# Antibody Fv design against a Flavobacterium YdhG-like protein

The target is a YdhG-like domain-containing protein from Flavobacterium sp.

Target sequence: MGHSLYLFQKKKPFCYLAPNHKKGFLDVGFAKGFELKRNQEVLVDENRNTVKTLRYFSIEGIDNEVLIDVISEAKLLYS

Starting Fv, numbered sequentially along each chain: VH: EVQLVESGGGLVQPGGSLRLSCAASGFTSFFYITHWVRQAPGKGLEWVAYILPSLLLKDYADSVKGRFTISADTSKNTAYLQMNSLRAEDTAVYYCARYPIDFIGGRVVEEHYWGQGTLVTVSS VL: DIQMTQSPSSLSASVGDRVTITCRASQDIYDNLAWYQQKPGKAPKLLIYSADSLESGVPSRFSGSGSGTDFTLTISSLQPEDFATYYCQQGLQVPLTFGQGTKVEIK

Structure prediction before any mutation:
Amino acid sequence: MGHSLYLFQKKKPFCYLAPNHKKGFLDVGFAKGFELKRNQEVLVDENRNTVKTLRYFSIEGIDNEVLIDVISEAKLLYS
Amino acid sequence: EVQLVESGGGLVQPGGSLRLSCAASGFTSFFYITHWVRQAPGKGLEWVAYILPSLLLKDYADSVKGRFTISADTSKNTAYLQMNSLRAEDTAVYYCARYPIDFIGGRVVEEHYWGQGTLVTVSS
Amino acid sequence: DIQMTQSPSSLSASVGDRVTITCRASQDIYDNLAWYQQKPGKAPKLLIYSADSLESGVPSRFSGSGSGTDFTLTISSLQPEDFATYYCQQGLQVPLTFGQGTKVEIK
Repeated sequence: MGHSLYLFQKKKPFCYLAPNHKKGFLDVGFAKGFELKRNQEVLVDENRNTVKTLRYFSIEGIDNEVLIDVISEAKLLYS
Repeated sequence: EVQLVESGGGLVQPGGSLRLSCAASGFTSFFYITHWVRQAPGKGLEWVAYILPSLLLKDYADSVKGRFTISADTSKNTAYLQMNSLRAEDTAVYYCARYPIDFIGGRVVEEHYWGQGTLVTVSS
Repeated sequence: DIQMTQSPSSLSASVGDRVTITCRASQDIYDNLAWYQQKPGKAPKLLIYSADSLESGVPSRFSGSGSGTDFTLTISSLQPEDFATYYCQQGLQVPLTFGQGTKVEIK
């Protein structure tokens, strides 16, 4: 499965949006997901070593405070 | 029906400023990326900037970085491109393109919308 | 940055012809490739996304293929409304980049 869209911080890819059209979820993936110190309980690893994702099945299931906190911490892992 | 309408183009002298708007009507989505893409007369397409408001992300092409600022007012479903220190090479039709991601009927749907463009002419 | 090299820059064809346009990326972009059609005075229109996925409302005579660095847009039987300029675009990373365009003209 290819990646749908990489998002950059200071010209370094730090996260990506990976829609799964058939299964009906959107992953917001973080290349250094295992390095995040907060919100690990809501991150999905799917047997990967570095990448973790936030997986959303609906708009109503999105916790904006958590999403922004994860994004903010992930940005700090890159300079 | 989803529509994107650019506005704010016009004739301006080098060193001047313009603010472009990209207003969307119809569907609204939590996840959407707005791009500005420009096309100089007789030339190809050049990406200028993007903004993804829900993730607080934006970035610019090197050719405009430091001079242009992209922003969004999600309550008005509108994105903006503030263009300062304009140069002759900024002369182009400026298109906005919006790529919402939405959840409909148990599926994730991606749509691609383009406005009709607004002309910016930078000339003495 | 990822450079997109499109060929040919122009071609002449007749209604009913099979038309093939190629696009080469300077590095692996997997399937993150879109094809656009643009007519004079109009905004670009998306035809193909993810290299081979047909956009809703686009006629089935359009098809895309390829992955990695080499991509192809095919029009199986050219119609009068298909005379336009075609662009490829990589969507893998910023800056998003376009090919230089292919102008398809009536012969």

All structures here are computer models, and every effect on binding is predicted from them rather than measured.

## Heavy-chain Leu52 to Trp

Heavy-chain Leu52, in CDR-H2, grazes target Leu7 and Leu17. With Trp, predicted binding is unchanged. The indole packs against Leu17, so there appears to be room for extra bulk but little reward. The starting design remains the current lead.

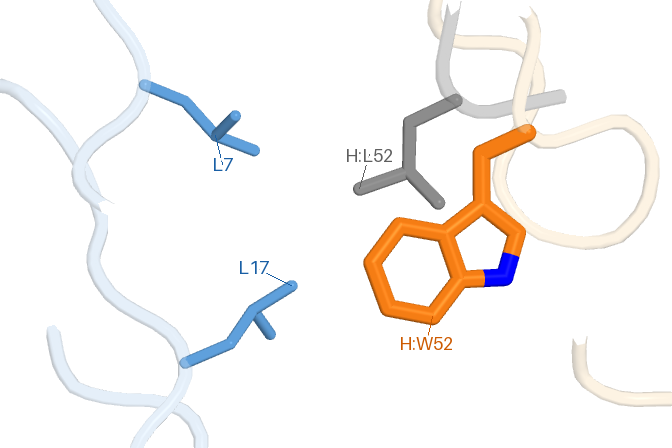
Heavy-chain Leu52 (old side chain, gray) to Trp (new, orange), with target Leu7 and Leu17 (blue). Each close-up shows one of several predicted models, with close polar atoms joined by dashes; a bond that most other predictions lack is treated as absent in the text.

## Heavy-chain Phe30 to Asn and Leu55 to Arg

Heavy-chain Phe30 rests on target Ile59, Ile62, Asn64 and Leu67, and heavy-chain Leu55 on target Leu67 and Ile71. The mutant ranks far worse and has no reliable pose. Polar side chains probably suit this greasy, largely helical surface poorly, though either edit could be responsible.

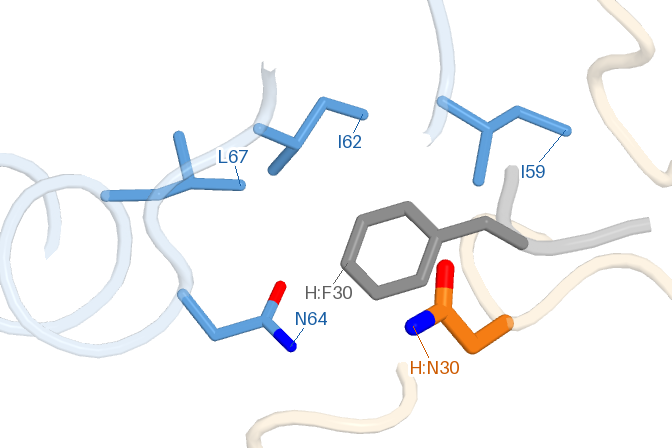
Heavy-chain Phe30 to Asn, with target Ile59, Ile62, Asn64 and Leu67.

## Heavy-chain Leu52 to Gln and Val108 to Gln

Heavy-chain Leu52 has only glancing contacts, while heavy-chain Val108, in CDR-H3, lies against target Pro19, Gly24 and Phe25 and makes a backbone hydrogen bond to His21. The predicted effect is strongly negative. No dependable pose emerges, perhaps because amides are costly to bury against nonpolar residues.

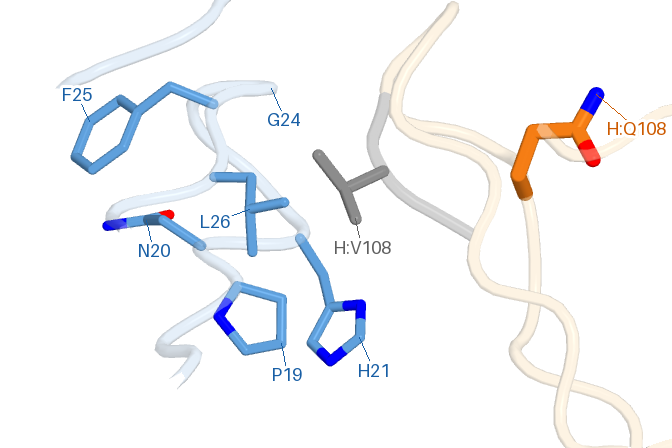
Heavy-chain Val108 to Gln, overlaid on the earlier pose, with target Pro19, His21, Gly24 and Phe25.

## Heavy-chain Phe31 to Tyr and Phe103 to Tyr

Heavy-chain Phe31 contacts target Leu26, Ile62 and Leu67, and heavy-chain Phe103 sits among target Phe25, Leu26 and Tyr56 through Ile59. The mutant underperforms badly in silico. Its placement is uncertain, but at least one site may lack space or a partner for a hydroxyl.

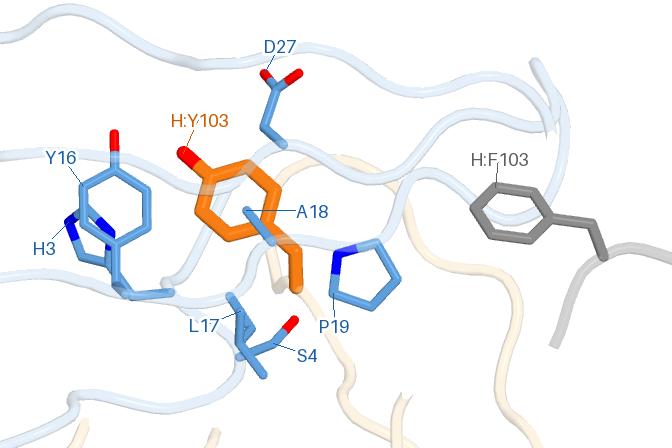
Heavy-chain Phe103 to Tyr, overlaid on the earlier pose, with target residues including Tyr16, Leu17 and Pro19.

## Heavy-chain Phe30 to Tyr and Leu56 to Gly

Heavy-chain Phe30 covers the patch around target Ile62, and heavy-chain Leu56 leans on target Ile68. The mutant ranks about level with the current lead and is not kept. Tyr30 retains only target Ile59, and Gly56 has no lasting contact, suggesting that some packing here is dispensable.

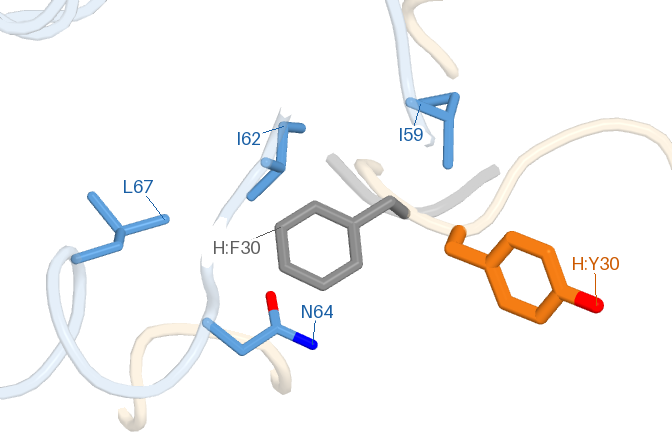
Heavy-chain Phe30 to Tyr, with target Ile59, Ile62, Asn64 and Leu67.

## Heavy-chain Gly106 to Asp

Heavy-chain Gly106 skims target Lys22, Lys23 and Gly24. Asp leaves predicted binding unchanged and is not adopted. It only brushes target Gly24 and pairs with neither lysine, so its charge probably stays in solvent.

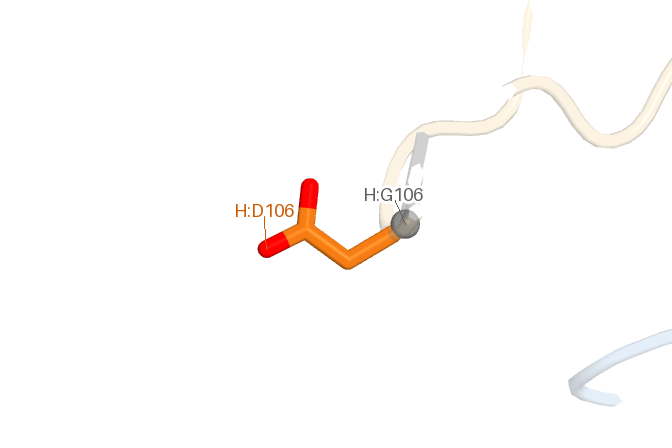
Heavy-chain Gly106 to Asp, with no target residue near enough to draw.

## Heavy-chain Lys58 to Ser and light-chain Gly91 to Asp

Heavy-chain Lys58 has no consistent target contact, and light-chain Gly91, in CDR-L3, grazes target Ser4 and Leu5. The mutant ranks better and becomes the current lead. Contacts at both positions stay much the same and do not explain the gain. A more negative Fv may suit this lysine-rich target.

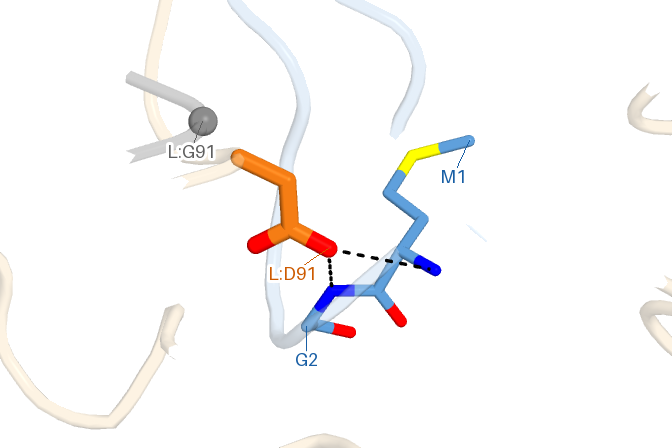
Light-chain Gly91 to Asp, with target Met1 and Gly2.

## Heavy-chain Phe31 to Ile and Glu110 to Asn

Heavy-chain Phe31 now touches target Leu26, Val28, Tyr56 and Ile62. Heavy-chain Glu110 contacts target Pro19 and hydrogen-bonds to His21. Predicted binding is reduced. Ile31 reaches only target Ile62, and Asn110 bonds to target Tyr6 instead, so either a less filled pocket or the lost histidine bond could be the cause.

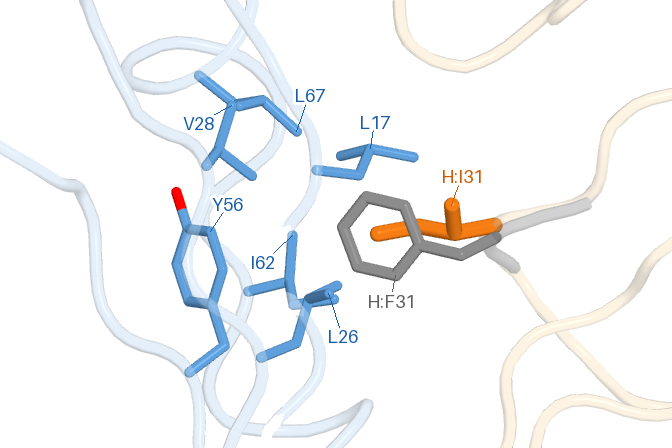
Heavy-chain Phe31 to Ile, with target Leu26, Val28, Tyr56 and Ile62.

## Heavy-chain Tyr32 to Ser and light-chain Asn32 to Glu

Heavy-chain Tyr32 makes no steady contact, and light-chain Asn32, in CDR-L1, lightly touches target Gly2, His3 and Ser4. The mutant outperforms the current lead in silico and replaces it. Ser32 stays off the target, while Glu32 packs against and hydrogen-bonds to target Tyr6. Heavy-chain Tyr50 also gains a bond to the target Phe8 backbone. A firmer hold on this strand plausibly helps, although neither edit is tested alone.

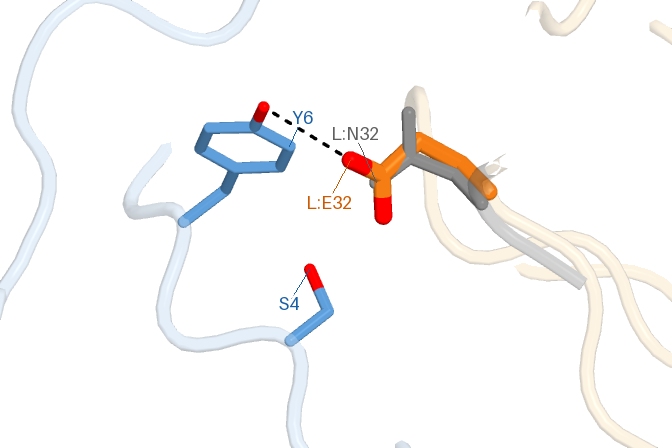
Light-chain Asn32 to Glu, with the old binder overlaid on the new pose beside target Ser4 and Tyr6.

## Heavy-chain Tyr99 to His

Heavy-chain Tyr99, in CDR-H3, contacts target Met1 and hydrogen-bonds to its backbone. The predicted effect is positive, and the edit joins the current lead. His99 bonds to the target Gly2 backbone and packs against His3 and Leu5. The smaller polar ring seems to fit the target's N-terminal segment more closely.

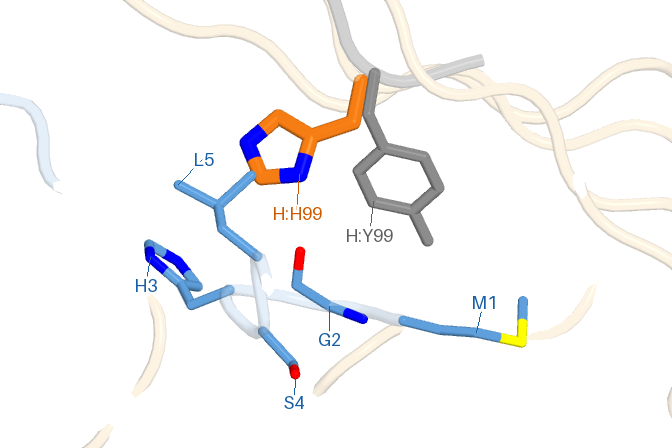
Heavy-chain Tyr99 to His, with target Met1 through Leu5.

## Heavy-chain Tyr50 to Leu and Val108 to Leu

Heavy-chain Tyr50 lies on target Leu7 and Phe8 and bonds to the Phe8 backbone. Heavy-chain Val108 meets target Pro19, Gly24 and Phe25. This mutant ranks worse. Leu108 adds contacts with target Asn20 and His21, but Leu50 keeps only target Leu7. Losing the hold on Phe8 may outweigh the added packing.

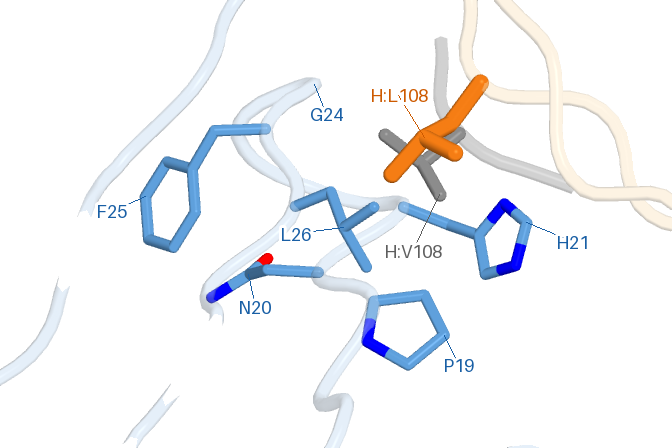
Heavy-chain Val108 to Leu, with target Pro19, Asn20, His21, Gly24 and Phe25.

## Heavy-chain Phe103 to Gln

Heavy-chain Phe103 nestles against target Leu26 and Tyr56 through Ile59. Predicted binding is sharply reduced. Gln103 hydrogen-bonds to the backbone of target Tyr56 and Ser58 but loses the packing on Leu26, Tyr56 and Ile59. Polar bonds apparently cannot replace a nonpolar ring here.

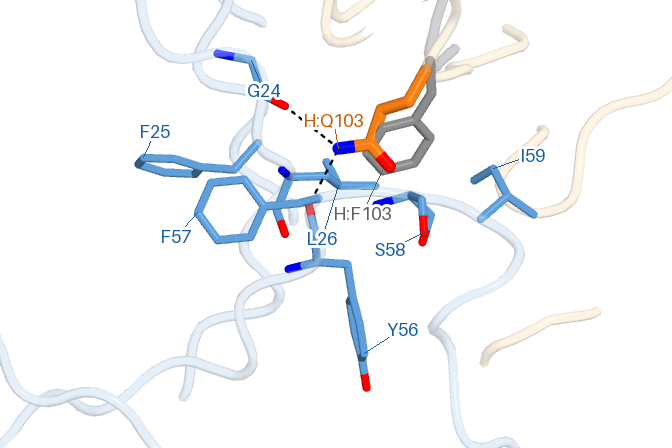
Heavy-chain Phe103 to Gln, with target Leu26 and Tyr56 through Ile59.

## Heavy-chain Ser54 to Leu

Heavy-chain Ser54 just reaches target Ile68. The mutant underperforms in silico. Leu54 merely brushes target Asn64 and Ile68, while heavy-chain Phe30 loses target Leu67 and heavy-chain Phe31 loses target Val28. The added bulk may unsettle those rings.

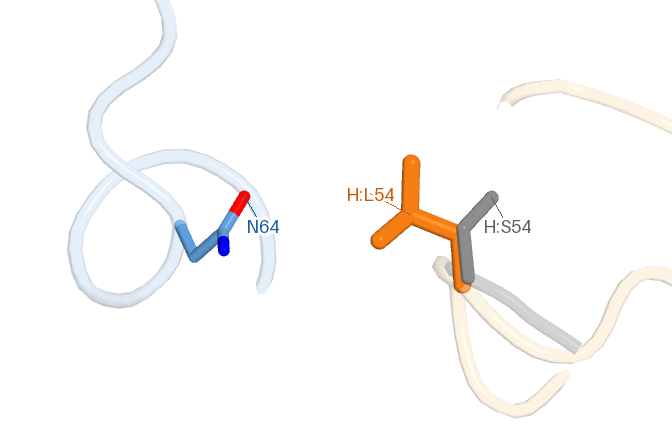
Heavy-chain Ser54 to Leu, with target Asn64.

## Heavy-chain Arg107 to Tyr and light-chain Tyr49 to Leu

Heavy-chain Arg107 grazes target His21 and Gly24, and light-chain Tyr49, a framework residue, packs against target His3. The mutant ranks much worse. Tyr107 picks up target Lys22, but Leu49 loses its contact, and heavy-chain Val37 leaves target Met1. A looser grip on the N-terminus is one possible reason.

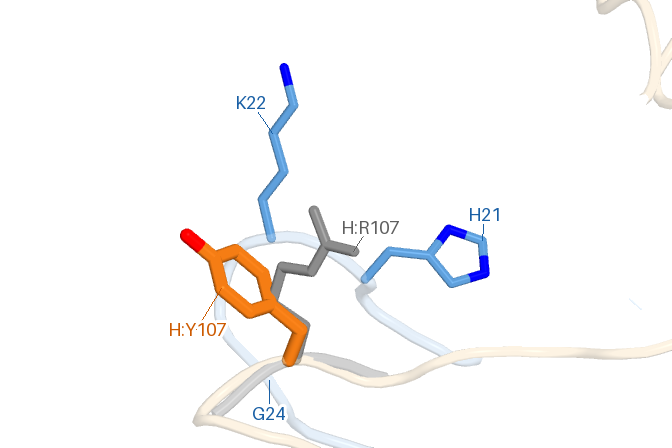
Heavy-chain Arg107 to Tyr, with target His21, Lys22 and Gly24.

## Heavy-chain His112 to Lys and light-chain Asp91 to Gly

Heavy-chain His112 bonds to the target Gly2 backbone and touches His3. Light-chain Asp91 now bonds to the target Met1 backbone and touches Ser4. The predicted effect is heavily negative. Both bonds disappear, as does packing of heavy-chain His35 and Val37 on target Met1. Together the edits probably dislodge the N-terminus.

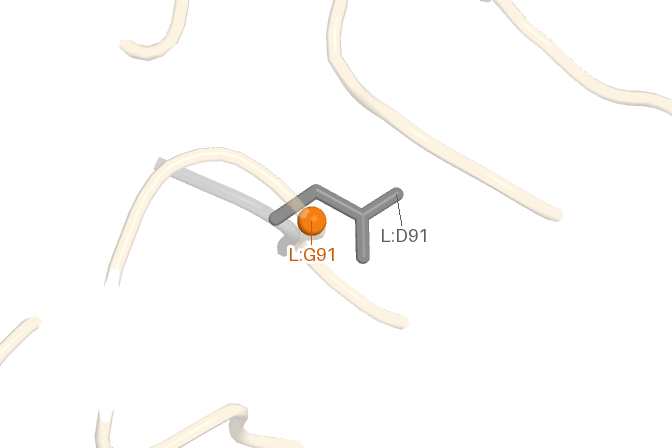
Light-chain Asp91 to Gly, with the old binder overlaid on the new pose and no target residue near enough to draw.

## Heavy-chain Gly106 to Ala and light-chain Tyr49 to Glu

Heavy-chain Gly106 skims target Lys23 and Gly24, while light-chain Tyr49 rests on target His3. Predicted binding is greatly reduced. Ala106 only brushes target Gly24, Glu49 scarcely reaches target His3, and heavy-chain His35 and Val37 again lose target Met1. Since position 106 tolerated Asp in an earlier lead, removing Tyr49 is the likelier cause.

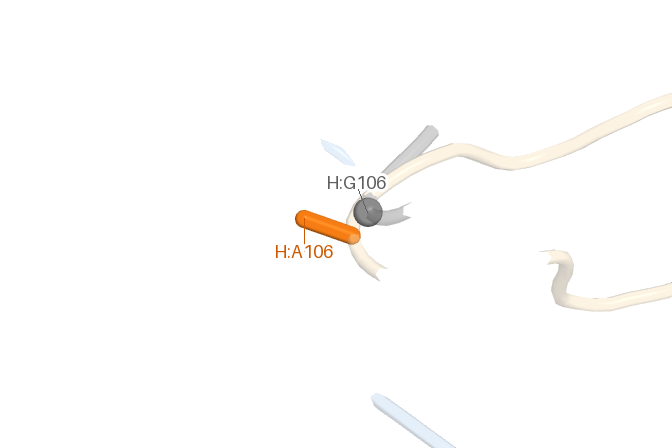
Heavy-chain Gly106 to Ala, with no target residue near enough to draw.

## Final design

The best design carries heavy-chain Tyr32 to Ser, Lys58 to Ser and Tyr99 to His, plus light-chain Asn32 to Glu and Gly91 to Asp. It ranks far better than the start, with a confidently modelled interface.

Final sequence: VH: EVQLVESGGGLVQPGGSLRLSCAASGFTSFFSITHWVRQAPGKGLEWVAYILPSLLLSDYADSVKGRFTISADTSKNTAYLQMNSLRAEDTAVYYCARHPIDFIGGRVVEEHYWGQGTLVTVSS VL: DIQMTQSPSSLSASVGDRVTITCRASQDIYDELAWYQQKPGKAPKLLIYSADSLESGVPSRFSGSGSGTDFTLTISSLQPEDFATYYCQQDLQVPLTFGQGTKVEIK

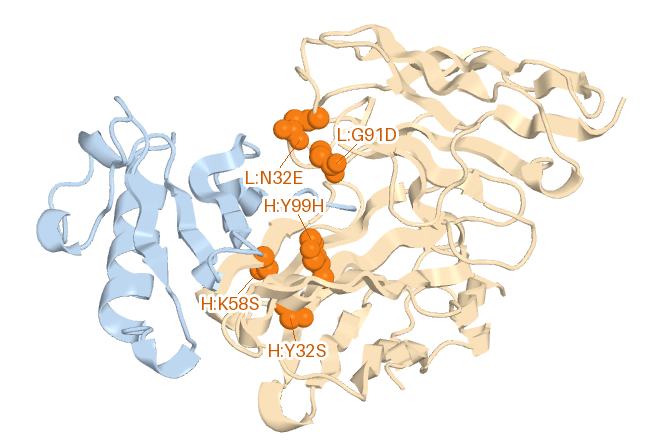
The final complex, with the target pale blue, the binder pale orange and side chains that differ from the start as orange spheres.

## What the predictions favor

On the target's hydrophobic face, the predictions favor nonpolar side chains. Heavy-chain Phe103 against target Leu26 and Tyr56 through Ile59 has the clearest support. Paired edits also argue for keeping heavy-chain Phe31, Leu55 and Val108, and an aromatic ring at heavy-chain position 30.

At the target's N-terminus, they favor hydrogen-bonding side chains: heavy-chain His99 and His112 for the Gly2 backbone, and light-chain Asp91 for the Met1 backbone. Light-chain Tyr49 packs against target His3, while light-chain Glu32 and heavy-chain Tyr50 hold target Tyr6 and Phe8. Of these, only His99 is tested alone, and the arrangement may not carry over if the full target extends beyond this N-terminus.

The predictions argue against polar groups in the hydrophobic patches, leucine's bulk at heavy-chain position 54, and giving up the tyrosines at heavy-chain 50 and light-chain 49. Heavy-chain positions 52, 56 and 106 tolerate some change, with no predicted gain.